# Side-chain replacements in a minibinder against a MobA-like NTP transferase domain-containing protein

The target was a MobA-like NTP transferase domain-containing protein from Actinomycetaceae.

Target sequence: MSERPAGPAAVDVVVLAGGTGRRLGGARKPDVVARGARLLDHVLAGLAGLAPSASTTGGAEGPPGRVVVVAPEEVALPPGVLRALEDPPLGGPVAGLAAGLARLARAPGPSALTGVVTCDAPESWRALPALIAEVRQGGDARDGACVREADRVQYLLGVYRTVALSECVAPGGAGLRNAPVRRVLGRLAVAHVDLGALGRAAHDLDTWEEVRAWDADG

Starting minibinder sequence: SEALDEALLEEIRREGGLSEEQYALLRYYLFRLRAAGLISEEELRRIFERYRENGRDFIRELSRREYNQ

In silico complex, binder last:
Amino acid sequence: MSERPAGPAAVDVVVLAGGTGRRLGGARKPDVVARGARLLDHVLAGLAGLAPSASTTGGAEGPPGRVVVVAPEEVALPPGVLRALEDPPLGGPVAGLAAGLARLARAPGPSALTGVVTCDAPESWRALPALIAEVRQGGDARDGACVREADRVQYLLGVYRTVALSECVAPGGAGLRNAPVRRVLGRLAVAHVDLGALGRAAHDLDTWEEVRAWDADG
Amino acid sequence: SEALDEALLEEIRREGGLSEEQYALLRYYLFRLRAAGLISEEELRRIFERYRENGRDFIRELSRREYNQ
């Protein structure tokens, strides 16, 4: 029984979980526990819940295909989740994204669309269905869609055409290191989506005060 | 089996005490722990009964089993 390409393309997801927790006293942010689980596990559990295989609704746009977490080996990952890391480490989020995309380029090969989230926003998975729908409805003139919250464009919460994203972050095949996210991803033709009631999906937890507030609210 | 695990998940959901977020985490950890042979139905029921009134500790115990094996 040979594997065949799926119908409408699955969506791969890159989860950025690298970097230092400077405002968290050096704590490894994906391993910070709130609401009973690691921040990383909140993201991974949410992404797994988007898979349509057992859903009776059938209405979710583009379930995630594969998930790659960009993180050092010290961050434990469950089975079935891929790992990537830019080499050397600490190359910044653009380099991390390039490493994740490179991992997805290995067999069986990348999906046409790639979602990008960070573990900084443990509810970010909630935005993916709307972003996927926006990209699919927007036609070939668009490279992707990402969240806008207030006056900030959140390039690391988005869904992008994989080829455009890969060329953007890894021109010539090597990931750009220490490059500002806005400078690199701002070159893409991206719809900016206001999430409305889902606005908390873009809520980053960058300090212990924010982590504790999110913990208490749940 | 997968069908039996879904029935178990629904039974636990109906008993209450878990938020939708906690239920998503339960589902996430259960499928992985069961696939790896790291938890039986009997063990899951015992853990749920032990932490029936504390969904956070219930989820925390499942997380510990996933990552401390």

All structures and binding effects described here were predicted by computation, not measured.

1. The R56S variant was predicted to be a far worse binder than the starting design. In helix 4 of the binder, R56 had formed a salt bridge with target D215, hydrogen-bonded to the backbone of D215 and G218, and rested against R35 and D215. Serine is short and uncharged, so it probably could not maintain these links. The variant could not be placed reliably on the target, and R56 was kept.

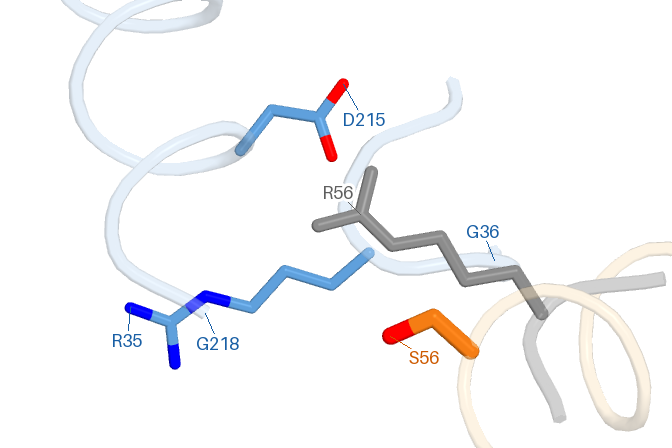
R56S beside target R35, D215 and G218, with the old side chain in gray, the new one in orange and the target's residues in blue. In every panel, a dashed line is a polar contact in that particular model; the discussion ignores those that don't recur across predictions.

2. With E21M applied to the starting design, binding was expected to weaken greatly. E21, in binder helix 2, had made a salt bridge with target R35 and had both touched and hydrogen-bonded to H42. Methionine has a similar reach but no carboxylate, which suggested that the polar interactions mattered. No dependable model of the complex emerged, and the glutamate stayed.

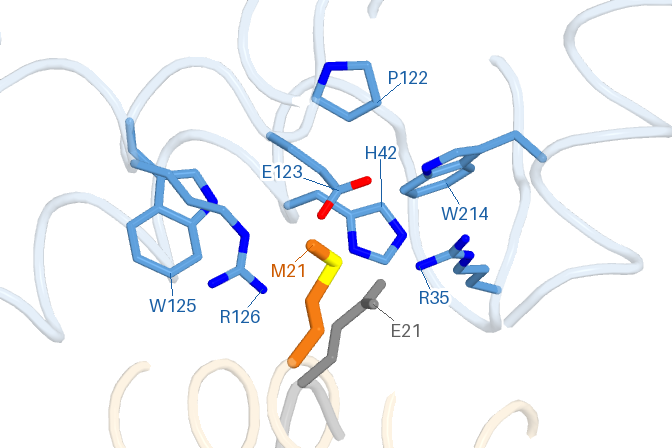
E21M with the surrounding target residues, including R35, H42, E123 and W125.

3. When Y67G was made in the starting design, predicted binding fell steeply. The tyrosine, in binder helix 4, had hydrogen-bonded to target R38 and D41 and lain against both, as well as A76. Glycine left the binder without a well-defined position on the target. Loss of the ring and hydroxyl was the likely cause, although glycine may also have loosened the helix. Y67 was retained.

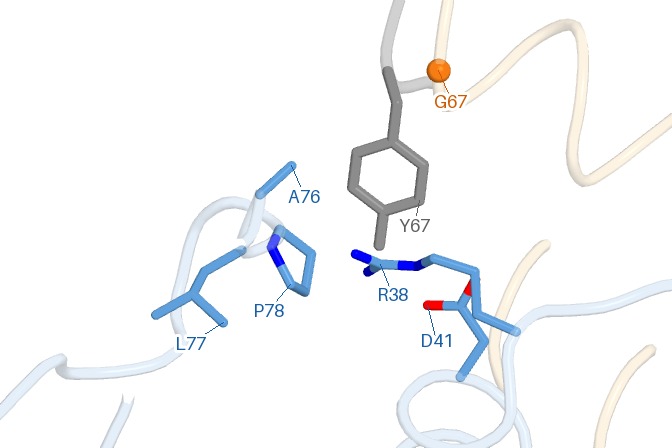
Y67G near target R38, D41, A76, L77 and P78.

4. Modelled binding after Y28F was much improved over the starting design. In binder helix 2, the tyrosine had been in contact with target D41, L44, A45 and P78, and phenylalanine met the same residues, so the contacts alone did not explain the gain. One possibility was that this mostly nonpolar patch suited the ring but had little use for a hydroxyl. The variant became the best design so far.

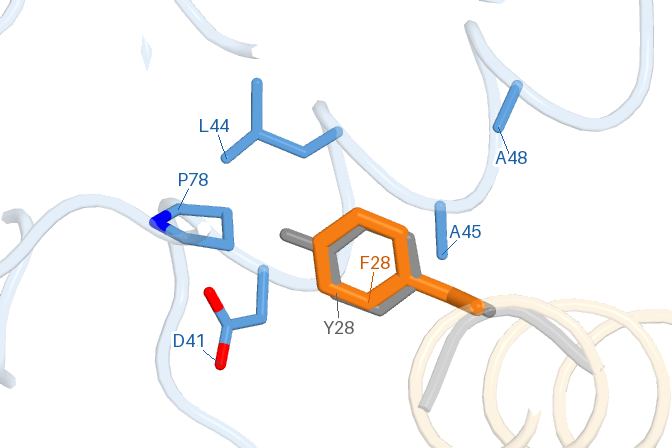
Y28F against target D41, L44, A45, A48 and P78.

5. The E21M variant, now built with F28 in place, was computed to bind far less well than the best design so far. Methionine preserved the binder's contact with target H42, reached W125 and removed a negative charge from the vicinity of target E123. It also gave up the salt bridge to target R35, which apparently was worth more than these advantages together. The replacement was dropped.

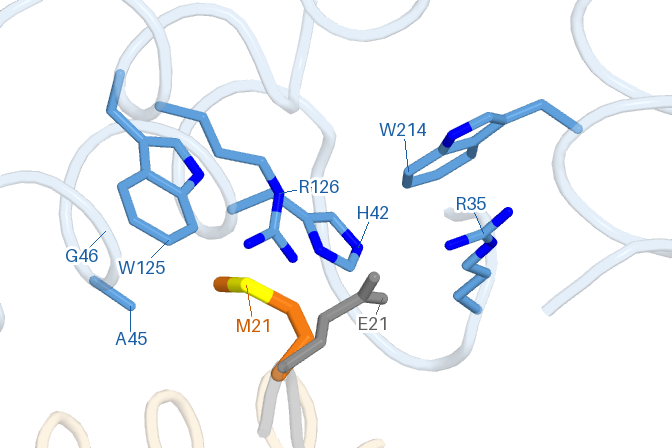
E21M among target residues including R35, H42, W125 and R126.

6. On introducing L25Y into the best design so far, the hold on the target was expected to weaken severely. L25, in binder helix 2, had nestled among target A37, D41, H42 and A45. With tyrosine, no convincing bound arrangement was found. The longer, rigid side chain was probably too bulky for a space that accommodated leucine, and L25 was kept.

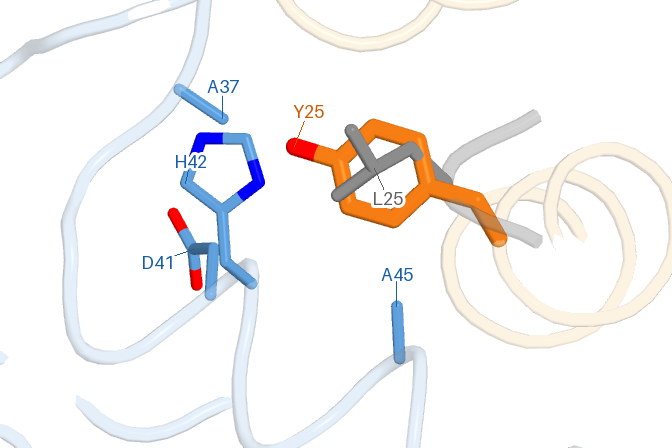
L25Y beside target A37, D41, H42 and A45.

7. With A24R, predicted binding rose above that of the best design so far. Alanine at this position in binder helix 2 had reached only target A45, whereas arginine also lay against W125. Arginine's long hydrocarbon stem can cover an aromatic surface, and this plausibly outweighed both the nearby positive charge of target R126 and a lost contact between binder L25 and target D41. A24R was carried forward with Y28F.

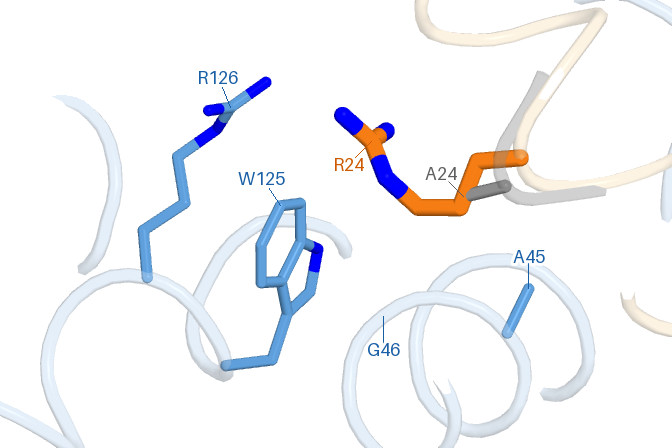
A24R with target A45, G46, W125 and R126.

8. Computed binding after F28V was sharply reduced relative to the best design so far. The binder's phenylalanine had spanned target L44, A45 and P78, and the valine variant could not be positioned with any certainty. Valine is nonpolar too, but it is much shorter and less suited to a helix, so hydrophobic character alone seemed insufficient here. F28 remained.

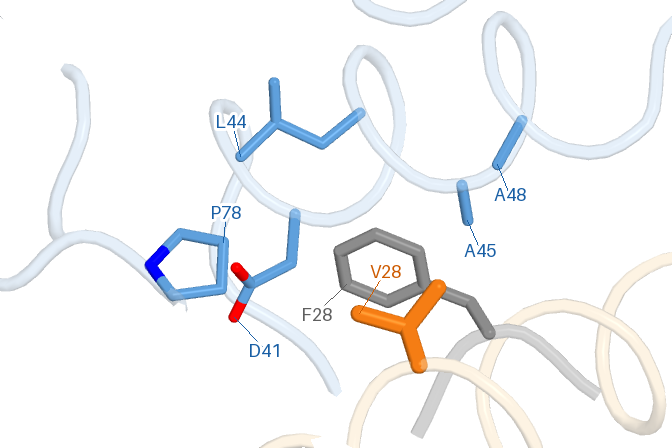
F28V facing target D41, L44, A45, A48 and P78.

9. The I59L variant was predicted to be a much poorer binder than the best design so far. I59, in binder helix 4, had only grazed target G36 and A37. Leucine brushed R35 and G36 just as lightly, while binder R24 gained a contact with target G46. These small shifts did not account for so large a loss from an exchange of isomers. Isoleucine was retained.

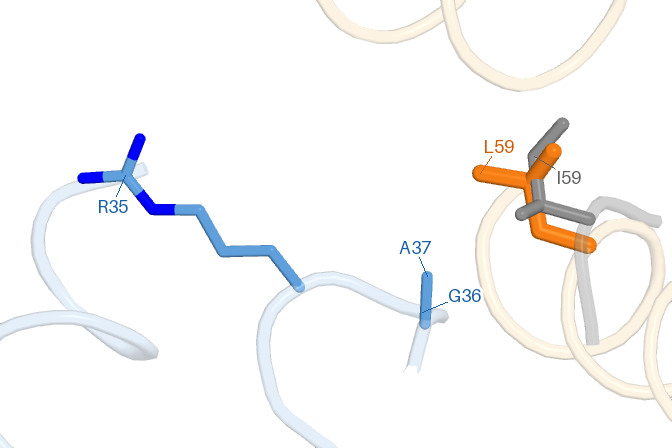
I59L next to target R35, G36 and A37.

10. When Y67E was applied to the best design so far, the association was expected to become far weaker. In that design, binder Y67 hydrogen-bonded to target R38 and D41 and lay against them and the loop residues A76, L77 and P78. Glutamate made no lasting contact with the target, presumably because it lacked the ring and brought a negative charge toward D41. A new contact between binder R24 and target G46 did not compensate, and Y67 stayed.

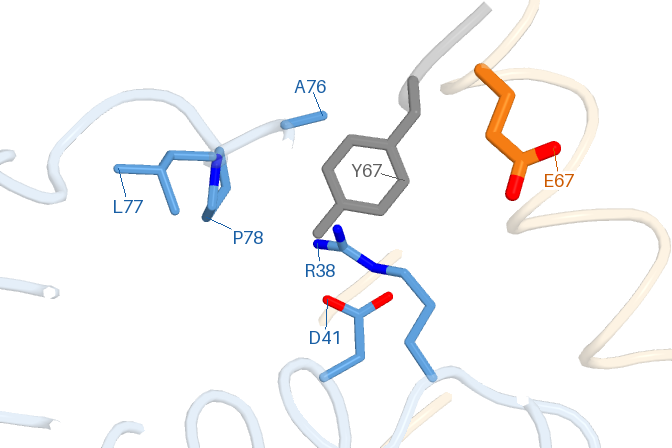
Y67E with target R38, D41 and A76 to P78.

11. With R32E, modelled binding dropped far below that of the best design so far. R32, in binder helix 2, had leaned on target P78 and hydrogen-bonded to the backbone of P79. Glutamate still touched P78 and bonded to the backbone of G80 instead. Elsewhere, binder R56 lost its contact with target R35, along with its salt bridge and backbone hydrogen bond to D215. The damage may therefore have been indirect, and the replacement was set aside.

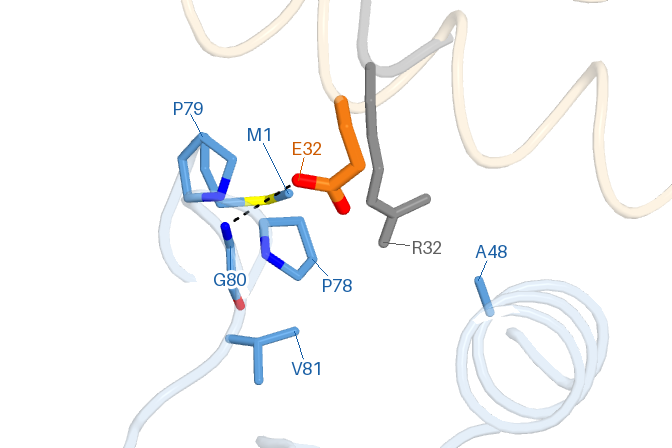
R32E near target A48, P78, P79, G80 and V81.

12. Predicted binding after F28Y, which restored the starting residue, was lower than for the best design so far. Tyrosine kept the ring's contacts with target L44, A45 and P78, and also touched and hydrogen-bonded to D41. However, binder R60 lost contact with target V33, and binder Y67 with target P78. The added hydrogen bond may not have repaid these losses or the cost of stripping water from the polar groups. F28 was kept.

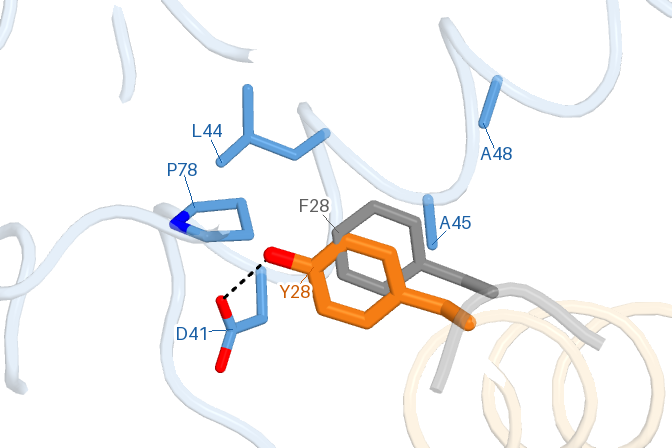
F28Y beside target D41, L44, A45, A48 and P78.

13. The E66L variant was computed to be a better binder than the best design so far. At this position in binder helix 4, glutamate and leucine alike only skimmed target P78 and P79, so the contacts offered no clear explanation. Removing a charge beside the nonpolar prolines may have helped, as may leucine's strong tendency to form helices. E66L was carried forward with A24R and Y28F.

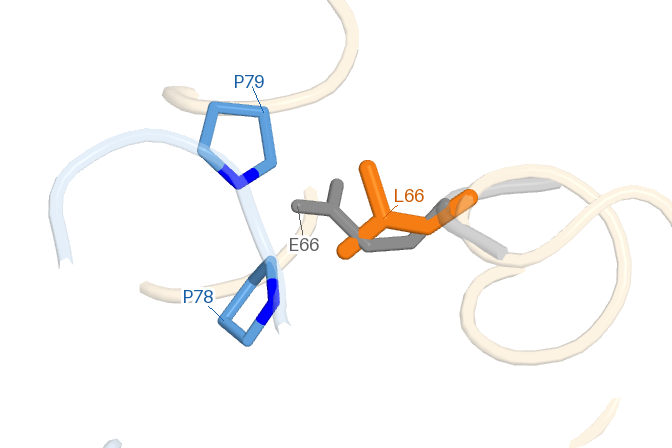
E66L alongside target P78 and P79.

14. When F28V was applied to this new best design so far, binding was expected to weaken markedly. Where the binder's phenylalanine had covered target L44, A45 and P78, valine reached only A45. Binder R24 also lost its contact with target A45. In exchange, binder L25 met target D41, binder R32 met target P78, and the charge of binder R56 no longer lay close to that of target R35. These adjustments apparently could not substitute for the ring, which was retained.

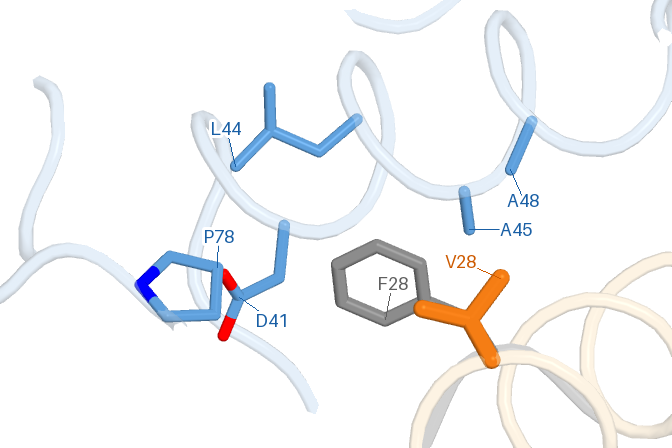
F28V with target D41, L44, A45, A48 and P78 around it.

15. With R32W, predicted binding stayed about level with the best design so far. In that design, binder R32 made only glancing contact with target A48, P78 and P79, whereas tryptophan lay along the target from P78 to V81. Covering more surface brought no clear benefit, which suggested that this position could accept bulk but had little to gain from it. R32 was left in place.

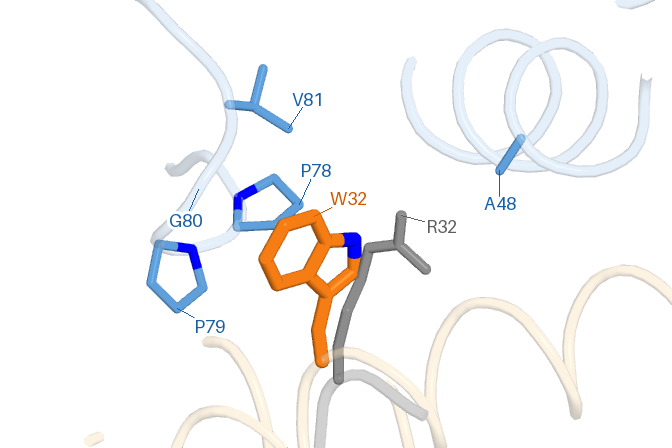
R32W beside target A48 and P78 to V81.

16. Modelled binding after F28Y, this time with L66 present, was essentially unchanged from the best design so far. Tyrosine kept the contacts with target L44, A45 and P78 and added A48. Binder E21 also came to rest against target R35, and binder R32 and L66 against target P78. Unlike the tyrosine in the starting design and in variant 12, this one did not engage target D41, so the cost of the hydroxyl may have depended on how the ring sat. With no gain, F28 stayed.

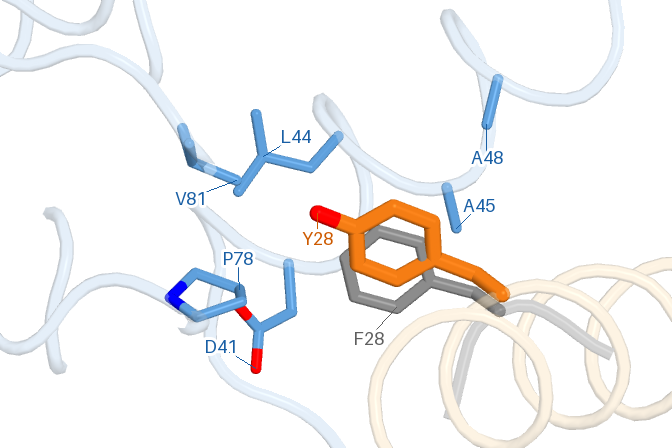
F28Y among target D41, L44, A45, A48, P78 and V81.

17. The R24M variant was predicted to be about as good a binder as the best design so far. Methionine preserved the binder's contacts with target A45 and W125, added G46 and removed the positive charge near target R126. Since a neutral side chain served equally well, arginine's advantage over alanine probably came from its reach rather than its charge. R24 was kept.

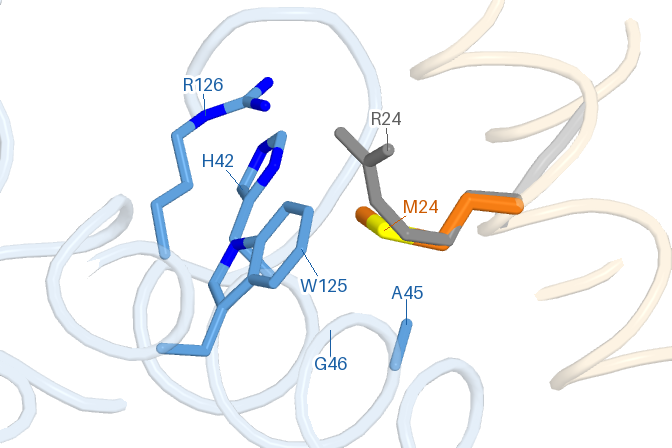
R24M near target H42, A45, G46, W125 and R126.

18. With Y29D applied to the best design so far, binding was expected to weaken drastically. Y29, in binder helix 2, had lain against target D41 and hydrogen-bonded to it. Aspartate removed the ring and the hydrogen-bond donor and would probably have been repelled by the target's carboxylate. No reliable bound structure was obtained, and Y29 was retained.

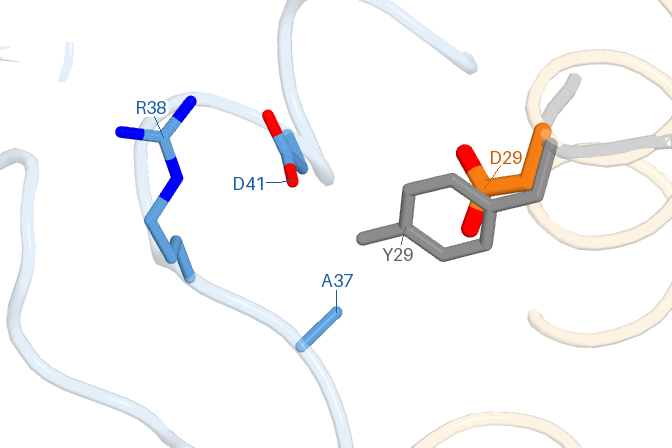
Y29D overlaid on the earlier design's pose, with target A37, R38 and D41.

The best design overall was A24R/Y28F/E66L, which was predicted to bind far better than the starting design and had a confidently modelled interface.

Final minibinder sequence: SEALDEALLEEIRREGGLSEEQYRLLRFYLFRLRAAGLISEEELRRIFERYRENGRDFIRELSRRLYNQ

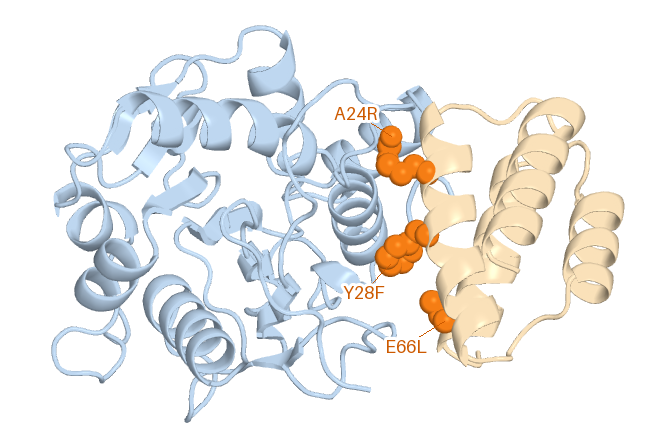
The whole final complex, with the target in pale blue, the binder in pale orange and the A24R/Y28F/E66L side chains as orange spheres.

The predictions favored a binder whose helix 2 presented well-fitted nonpolar surfaces to the target helix bearing D41, H42, L44 and A45. Binder position 28 called for an aromatic ring spanning target L44, A45 and P78. Phenylalanine was the most dependable choice, tyrosine at best matched it, and valine was far worse. At binder position 25, leucine was strongly preferred to tyrosine. Position 24 benefited from a side chain long enough to reach target W125, with arginine and methionine serving about equally, and the peripheral position 66 did better with leucine than with glutamate.

Around this center, the predictions favored keeping the binder's polar anchors: glutamate at 21 for target R35, arginine at 56 for target D215 and the backbone of G218, tyrosine at 29 for target D41, and tyrosine at 67 for target R38, D41 and the loop from A76 to P78. They argued against methionine at binder position 21, very small residues at 56 or 67, and acidic residues at 29, 32 or 67, although position 32 tolerated tryptophan. They also favored isoleucine over leucine at 59, where light contact with the target did not mean freedom to substitute.